Biochemist: The target is a DUF1653 domain-containing protein: MPSTDEHTTGEDDDGVRVWLVERTYSDDELNLIILVYATEDGSRYHRRERALTSFTGPARETKAGLCVSPDAVGTVDDPATRDRYATEARRMAARHDPDDDV

The starting nanobody, numbered sequentially along its chain, is: QLQLVESGGGLVQAGGSMRLSCAASRNIENFIRGWHRQAPGKQRELVAKIFDHRTFEADSVKGRFTISRDNTKNTVYLQMNSLKVEDTAVYYCAAKDIVNNKIYWGQGTQVTVSS

The predicted pose of the binder on its target:
């Protein structure tokens, strides 16, 4: 089934819906703001970064949700973290369209 | 579980070049990846790290070493040019999963720079 489903749609239907759950300054050497997106059950995450110097123009936009490749998600191992991410992801999904700037 | 396997180490003359590779057992695109080294009698030190297209190289190797990656092969590289005797160390691949607060290490590969 993998070739047929991927072959015929090739759209967001093949992706994993994730919602912004965390924004933190994380890495001194890379000088990044780390954005964590998670599935609504909190079990999988996708991490993006934004440079601290990107405070002007389109680089400042942070979307409430993304649709990402299954290969671009990791597993959230800690049960407390899963619960926290699930709570925040569901809150984001209830309040926003994915393309909303937040 | 994640396994990291380094390759490419060995003996090289000062001024020479060498490329290290680190193959991961699964996709590590969401991890901050890096190289560390430990010379005899010294503490392990950061050499370089990469996330996506953003890189950092330590001052002692800047301009000589370049970190890169190929996410389709789950591999990270360290290109080492203009090698010095001071670069002699065991080089370790690292992948840091910030969300789960875990760091994974390879077994290390010896790099020996002879004068």
């Amino acid at each position: 089934m993998p070739s047929t489903d991927e072959h015929t749609t090739g759209e967001d239907d093949d992706g994993v819906r994730v919602w912004l759950v965390e924004r933190t300054y994380s890495d001194d050497e890379l000088n990044l703001i780390i954005l964590v997106y998670a599935t609504e059950d909190g079990s999988r995450y996708h991490r993006r970064e934004r440079a601290l110097t990107s405070f002007t123009g389109p680089a400042r936009e942070t979307k409430a949700g993304l649709c990402v490749s299954p290969d671009a998600v990791g597993t959230v191992d800690d049960p407390a973290t899963r619960d926290r991410y699930a709570t925040e992801a569901r809150r984001m999904a209830a309040r926003h369209d994915p393309d909303d700037d937040v | 579980q994640l396994q990291l396997v380094e390759s490419g180490g060995g003996l090289v003359q000062a001024g020479g070049s060498m490329r290290l590779s680190c193959a991961a057992s699964r996709n590590i695109e969401n991890f901050i990846r890096g190289w560390h080294r430990q010379a005899p009698g010294k503490q392990r030190e950061l050499v370089a790290k990469i996330f996506d297209h953003r890189t950092f190289e330590a001052d002692s190797v800047k301009g000589r070493f370049t970190i890169s990656r190929d996410n389709t092969k789950n591999t990270v590289y360290l290109q080492m040019n203009s090698l010095k005797v001071e670069d002699t160390a065991v080089y370790y691949c690292a992948a840091k999963d910030i969300v789960n607060n875990k760091i994974y290490w390879g077994q290390g590969t010896q790099v020996t720079v002879s004068s």

Structural biologist: All the structures and binding outcomes here are computed rather than measured.

Biochemist: Does F56Y/V99L in the nanobody weaken its interaction with the target?

Structural biologist: Yes, it is predicted to. The swaps add a hydroxyl in CDR2 and bulk in CDR3, but neither design has a reliable pose, so contacts cannot explain the loss.

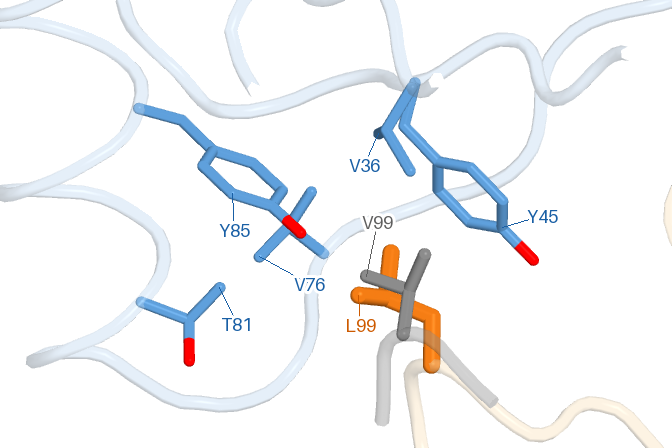
V99L, with the old side chain gray, the new one orange, and target residues including Val36, Tyr45 and Tyr85 blue. Each close-up shows one of several predicted models, with close polar atoms joined by dashes; the text follows the consensus of the predictions, so the two can differ.

Biochemist: What is your best estimate for N100K?

Structural biologist: It weakens binding, by this estimate. A neutral CDR3 amide becomes a long, positive side chain, though the pose is too uncertain to say what it meets.

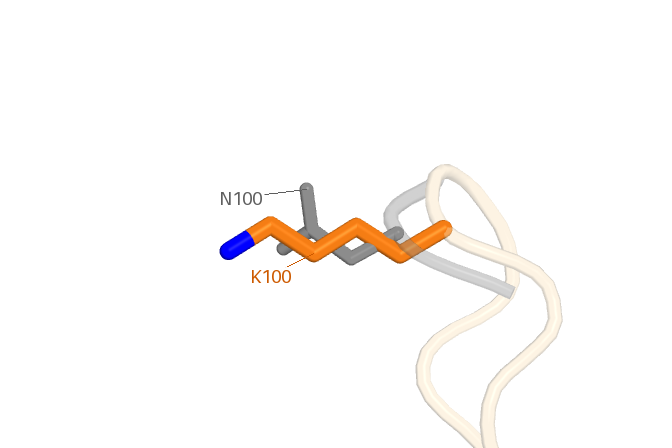
N100K, with the old binder laid onto the new pose and no target residue close enough to draw.

Biochemist: Is F31L/N100R an improvement or a regression?

Structural biologist: A predicted regression, so the start remains the incumbent. Position 100 again turns positive, but CDR1 also loses a ring, and no dependable pose helps separate the effects.

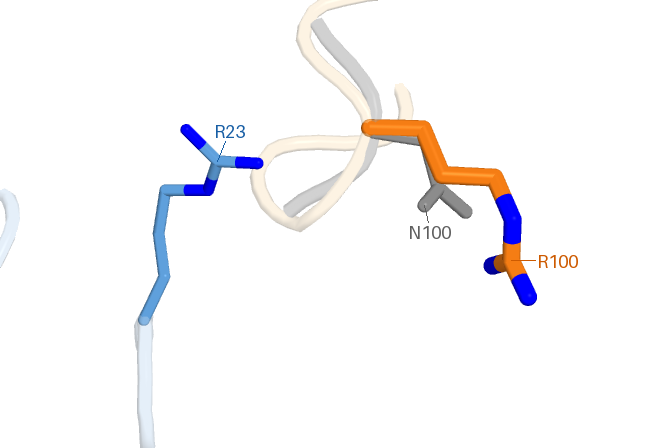
N100R and target Arg23, with the old binder laid onto the new pose.

Biochemist: Would N30Q be a stronger or a weaker candidate?

Structural biologist: Stronger in the prediction, and it becomes the incumbent. The binder now has a well-defined pose. Its Gln30, in CDR1, rests against target Tyr45, His46, Arg47, Ala72 and Val73. It hydrogen-bonds to His46 and the backbones of Arg47 and Ala72, while its own backbone bonds to Arg47. The extra methylene probably lets the amide reach partners that asparagine cannot.

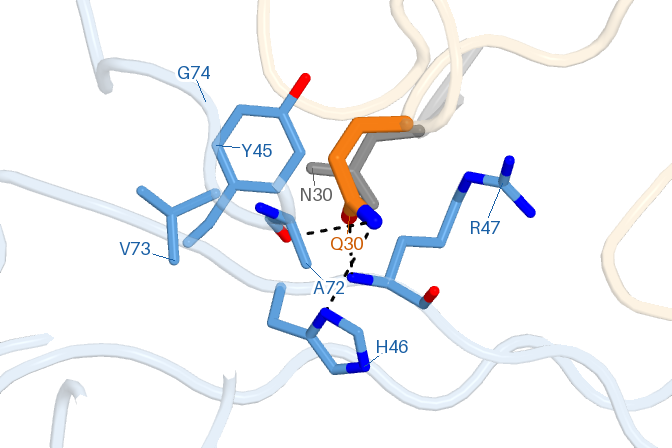
N30Q among target Tyr45, His46, Arg47, Ala72 and Val73.

Biochemist: What's the verdict on adding R54T/T55Y?

Structural biologist: Favourable: modelled binding improves, and both CDR2 swaps carry forward. Binder Arg54 lies against target Ala51, whereas Thr54 meets target Leu32 and hydrogen-bonds to Glu49. Binder Tyr55 grazes target Leu30, where Thr55 has no lasting contact, and binder Ile32 replaces Phe56 against that leucine. Threonine's methyl and hydroxyl may suit this mixed greasy and acidic patch, but neither swap is isolated.

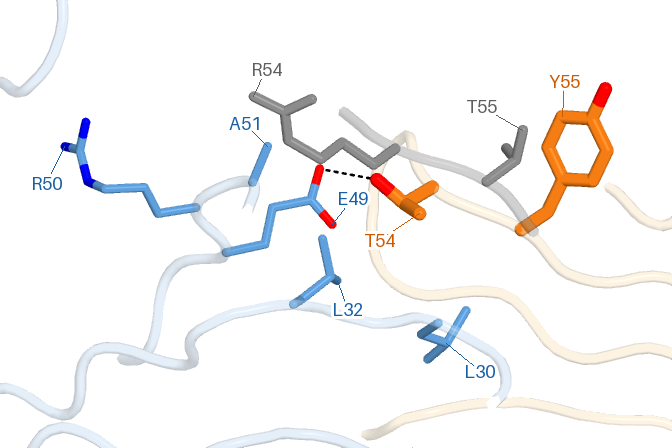
R54T/T55Y with target Leu30, Leu32, Glu49 and Ala51.

Biochemist: Does T54V/Y55V reduce affinity?

Structural biologist: Yes, predicted affinity falls. Neither valine keeps a steady contact. Elsewhere, binder Ile32 leaves target Leu30, binder Phe51 leaves target Arg48, and binder Lys49 loses its salt bridge to target Asp27. Valine resembles threonine but lacks the hydroxyl to bond with target Glu49, which may account for part of this.

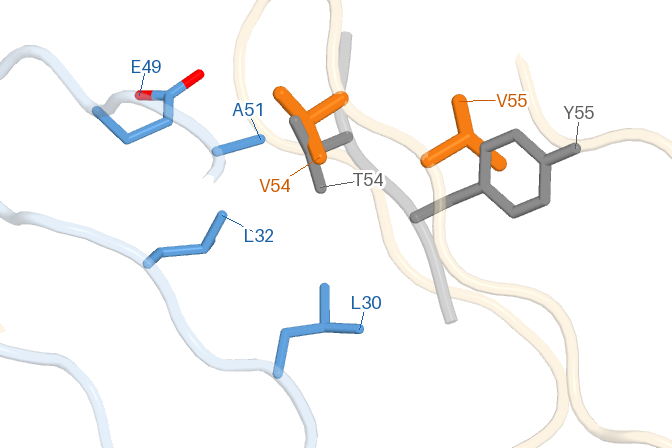
T54V/Y55V with target Leu30, Leu32, Glu49 and Ala51.

Biochemist: Does F56L/K102P weaken the interaction?

Structural biologist: Yes, greatly in the prediction, and the pose becomes uncertain. In the incumbent, binder Phe56 lies against target Glu29, and Lys102 in CDR3 forms a salt bridge with target Asp77. Proline removes that charge and constrains the loop, while leucine removes the ring. Either could matter.

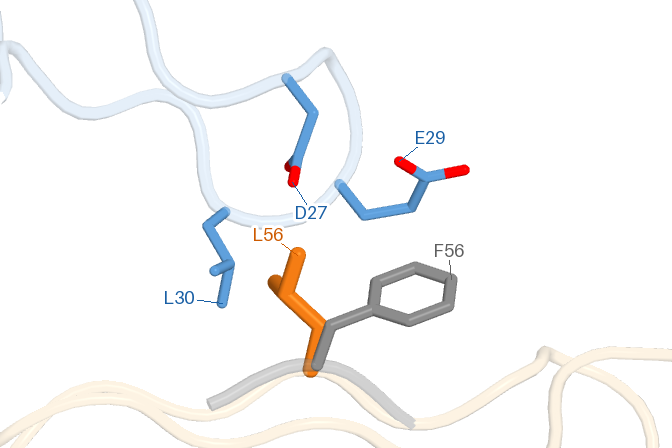
F56L laid onto the earlier pose, near target Asp27, Glu29 and Leu30.

Biochemist: Does your estimate have F56L/D97A strengthening, weakening or preserving binding?

Structural biologist: Weakening it sharply, by this estimate, with no reliable pose. Alanine cannot make the hydrogen bond from binder Asp97 to target Tyr45. However, F56L appears in this variant and the previous one, so it could underlie both losses.

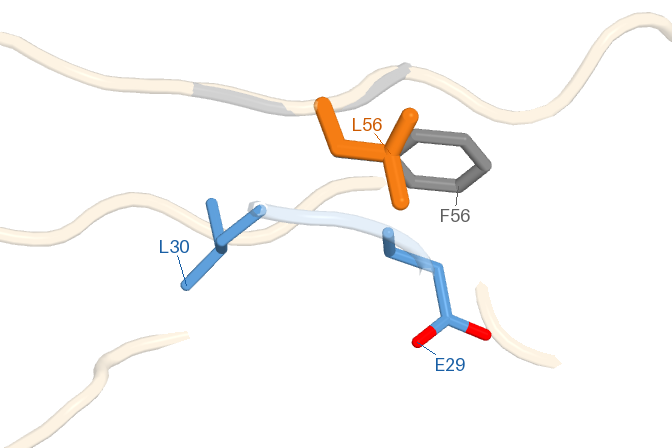
F56L laid onto the earlier pose, near target Glu29 and Leu30.

Biochemist: Is F51L/H53D an improvement or a regression over the incumbent?

Structural biologist: A large predicted improvement, making it the new incumbent. In CDR2, Phe51 lies along target Arg47, Arg48 and Glu49, while Leu51 sits against target Leu32 and Arg47. Binder His53 only brushes Glu49, and Asp53 has no steady partner.

Target Arg47 gains a salt bridge with binder Asp52 and a hydrogen bond with the backbone of binder Glu29. Binder Ile98 reaches target Ile34, though binder Thr54 loses its hydrogen bond. The pair may let the loops seat better, with neither swap earning sole credit.

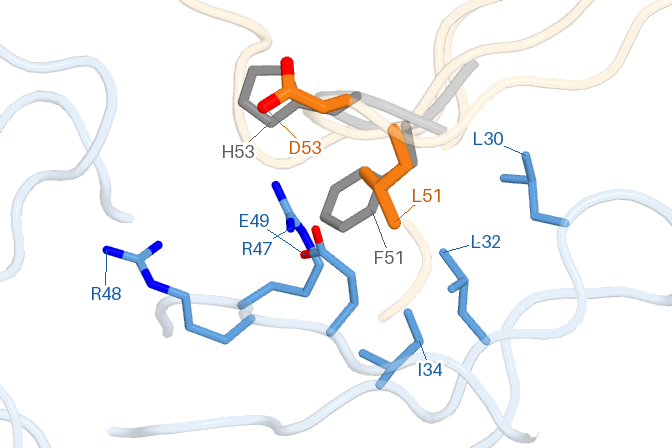
F51L/H53D with target Leu32, Ile34, Arg47, Arg48 and Glu49.

Biochemist: Would E29Q/D97I make a stronger or a weaker candidate?

Structural biologist: Much weaker, the prediction suggests, and its placement is unresolved. Glutamine could in principle keep binder Glu29's backbone bond, but isoleucine cannot replace Asp97's bond to target Tyr45. That makes D97I my suspect, though only by inference.

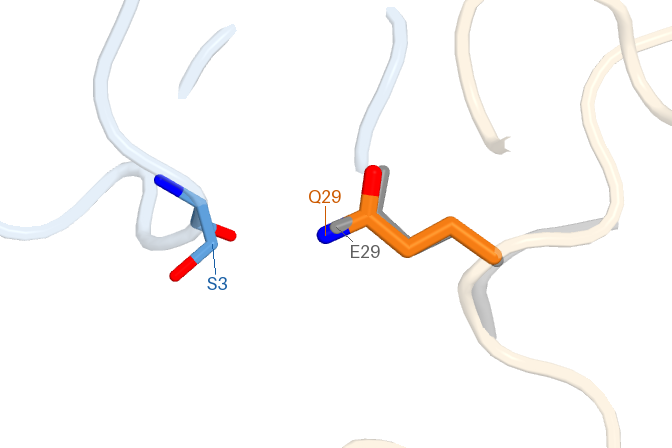
E29Q laid onto the earlier pose, with target Ser3.

Biochemist: What's the verdict on T54Q/V99T?

Structural biologist: Very unfavourable, with far weaker predicted binding and no trustworthy pose. Binder Val99 nestles among target Val36, Tyr45 and Tyr85, where a hydroxyl would probably be costly to bury. Glutamine may also fit target Leu32 less well than binder Thr54 does.

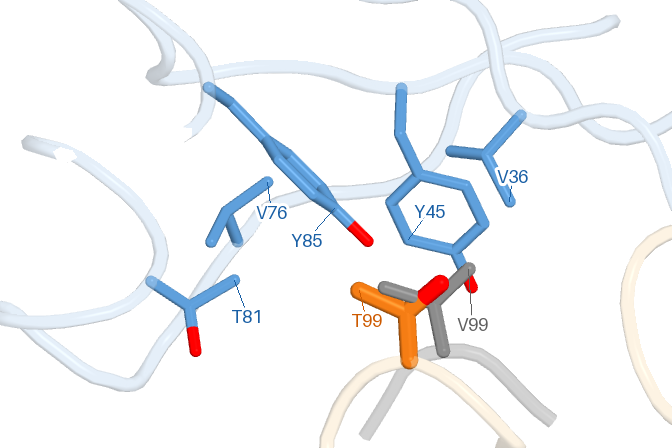
V99T with target Val36, Tyr45 and Tyr85.

Biochemist: Does D52S/N100D reduce affinity?

Structural biologist: Yes, computed affinity drops steeply. Binder Asn100 hydrogen-bonds to the backbones of target Thr75 and Asp77. Asp100 instead puts negative charge near target Asp77 and Asp78, and binder Lys102 loses its salt bridge. Binder Ser52 bonds to target Glu49 but gives up the bridge to Arg47. Repulsion and lost charge pairs plausibly both contribute.

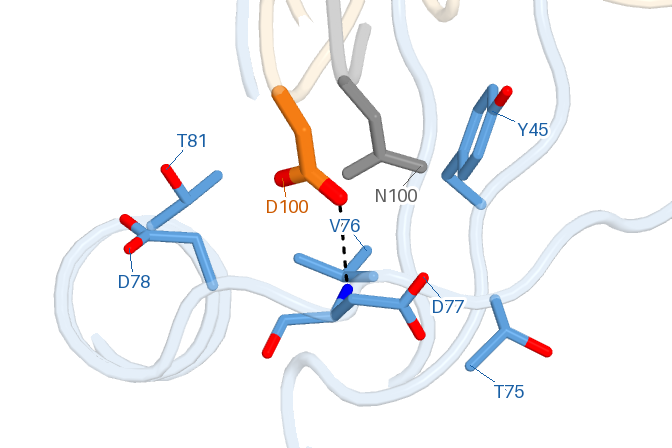
N100D with target Thr75, Asp77 and Asp78.

Biochemist: Does Y55T/K102R weaken the interaction?

Structural biologist: No, the modelled interaction is essentially unaffected, and the incumbent stays. Binder Arg102 keeps the salt bridge to target Asp77, and Thr55 skims target Leu30 just as tyrosine does. Either positive side chain seems to serve, and the ring looks dispensable.

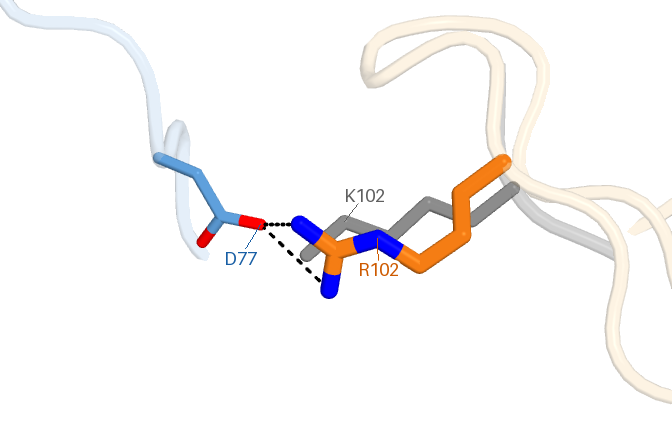
K102R with target Asp77.

Biochemist: What is your best estimate for D52P?

Structural biologist: It weakens binding, by this estimate. Proline still touches target Glu49 and removes a like-charge pairing there, but forfeits the salt bridge to Arg47. Binder Glu29 also loses its bond to Arg47, and binder Ile32 and Lys49 leave target Leu30. New contacts from binder Asn27, Gln30 and Phe56, to target Asp71, Val73 and Leu30 respectively, apparently do not compensate.

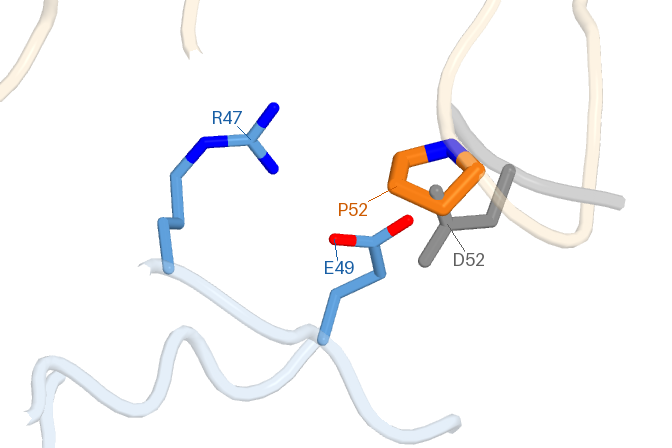
D52P with target Arg47 and Glu49.

Biochemist: Is F56S/D97E an improvement or a regression?

Structural biologist: A large predicted regression. Binder Ser56 only grazes target Glu29 and Leu30, and framework Leu46 loses contact with that glutamate. Binder Glu97 keeps the bond to target Tyr45 but brings its charge near Asp77. Poorer packing and repulsion are both plausible causes.

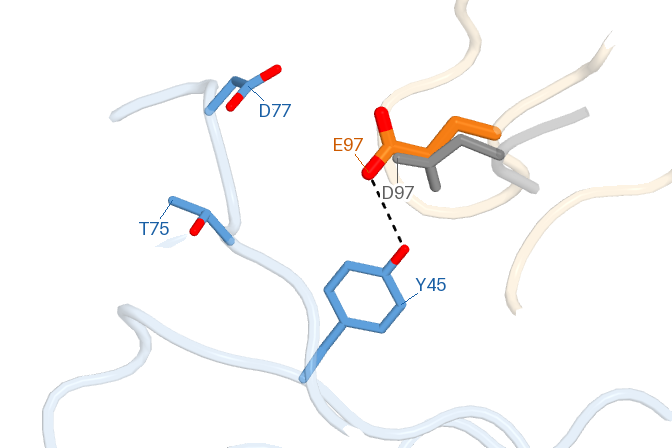
D97E with target Tyr45, Thr75 and Asp77.

Biochemist: Would D52W/F56H be stronger or weaker?

Structural biologist: Far weaker, as modelled. Binder Trp52 loses the salt bridge to target Arg47 and hardly reaches Glu49. Binder His56 still lies against target Glu29, so the missing bridge is the more visible explanation, although the more polar ring may also cost something.

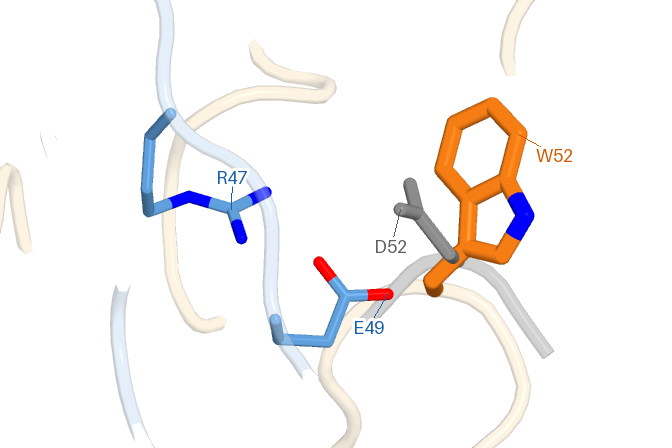
D52W with target Arg47 and Glu49.

Biochemist: What's the verdict on T54R/I98V?

Structural biologist: Unfavourable, with much weaker predicted binding. Binder Arg54 keeps contact with target Leu32 and adds Ala51, while the shorter Val98 scarcely reaches target Ile34. Looser hydrophobic packing may matter, but these modest changes do not fully explain so large a drop.

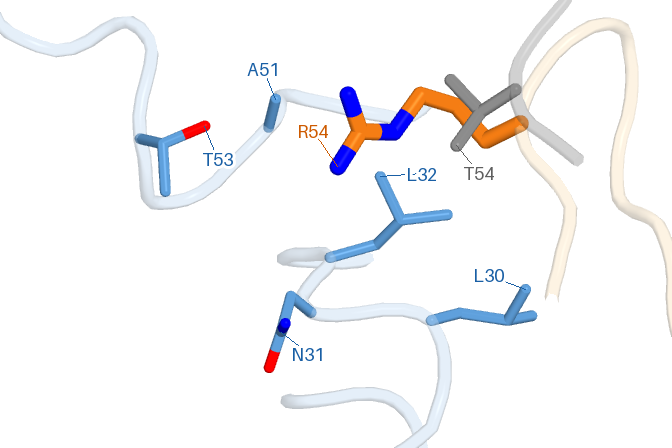
T54R with target Leu30, Leu32 and Ala51.

Biochemist: Which design comes out best overall?

Structural biologist: The one carrying N30Q/F51L/H53D/R54T/T55Y, predicted to bind far better than the start: QLQLVESGGGLVQAGGSMRLSCAASRNIEQFIRGWHRQAPGKQRELVAKILDDTYFEADSVKGRFTISRDNTKNTVYLQMNSLKVEDTAVYYCAAKDIVNNKIYWGQGTQVTVSS

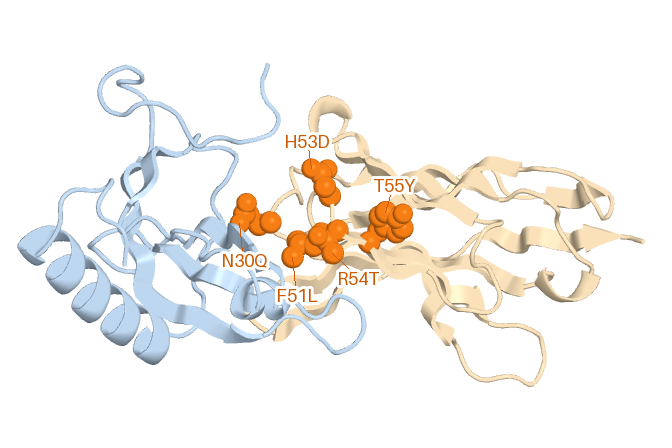
The final complex, with the target pale blue, the binder pale orange, and side chains that differ from the start as orange spheres.

Biochemist: What does this target want from a binder?

Structural biologist: In CDR1, the predictions favour Gln30, whose amide reaches the target backbone at Arg47 and Ala72. In CDR2, they favour Leu51 and compact Thr54 against target Leu32, and acidic Asp52 paired with target Arg47. Binder Lys49 bridges target Asp27 and Glu29, with the ring of binder Phe56 against the latter. Position 55 looks more tolerant.

In CDR3, they favour hydrophobic Ile98 on target Ile34, and Val99 among target Val36, Tyr45 and Tyr85. Around these, short Asp97 bonds to target Tyr45, neutral Asn100 bonds to the target backbone, and lysine or arginine at 102 pairs with target Asp77.

They disfavour removing the charge at binder position 52 or 102, replacing Phe56, shrinking Ile98, making position 99 polar, or bringing acids near target Asp77 and Asp78. Most of those warnings rest on paired swaps, so the clearest single-position evidence is for binder Gln30 and Asp52.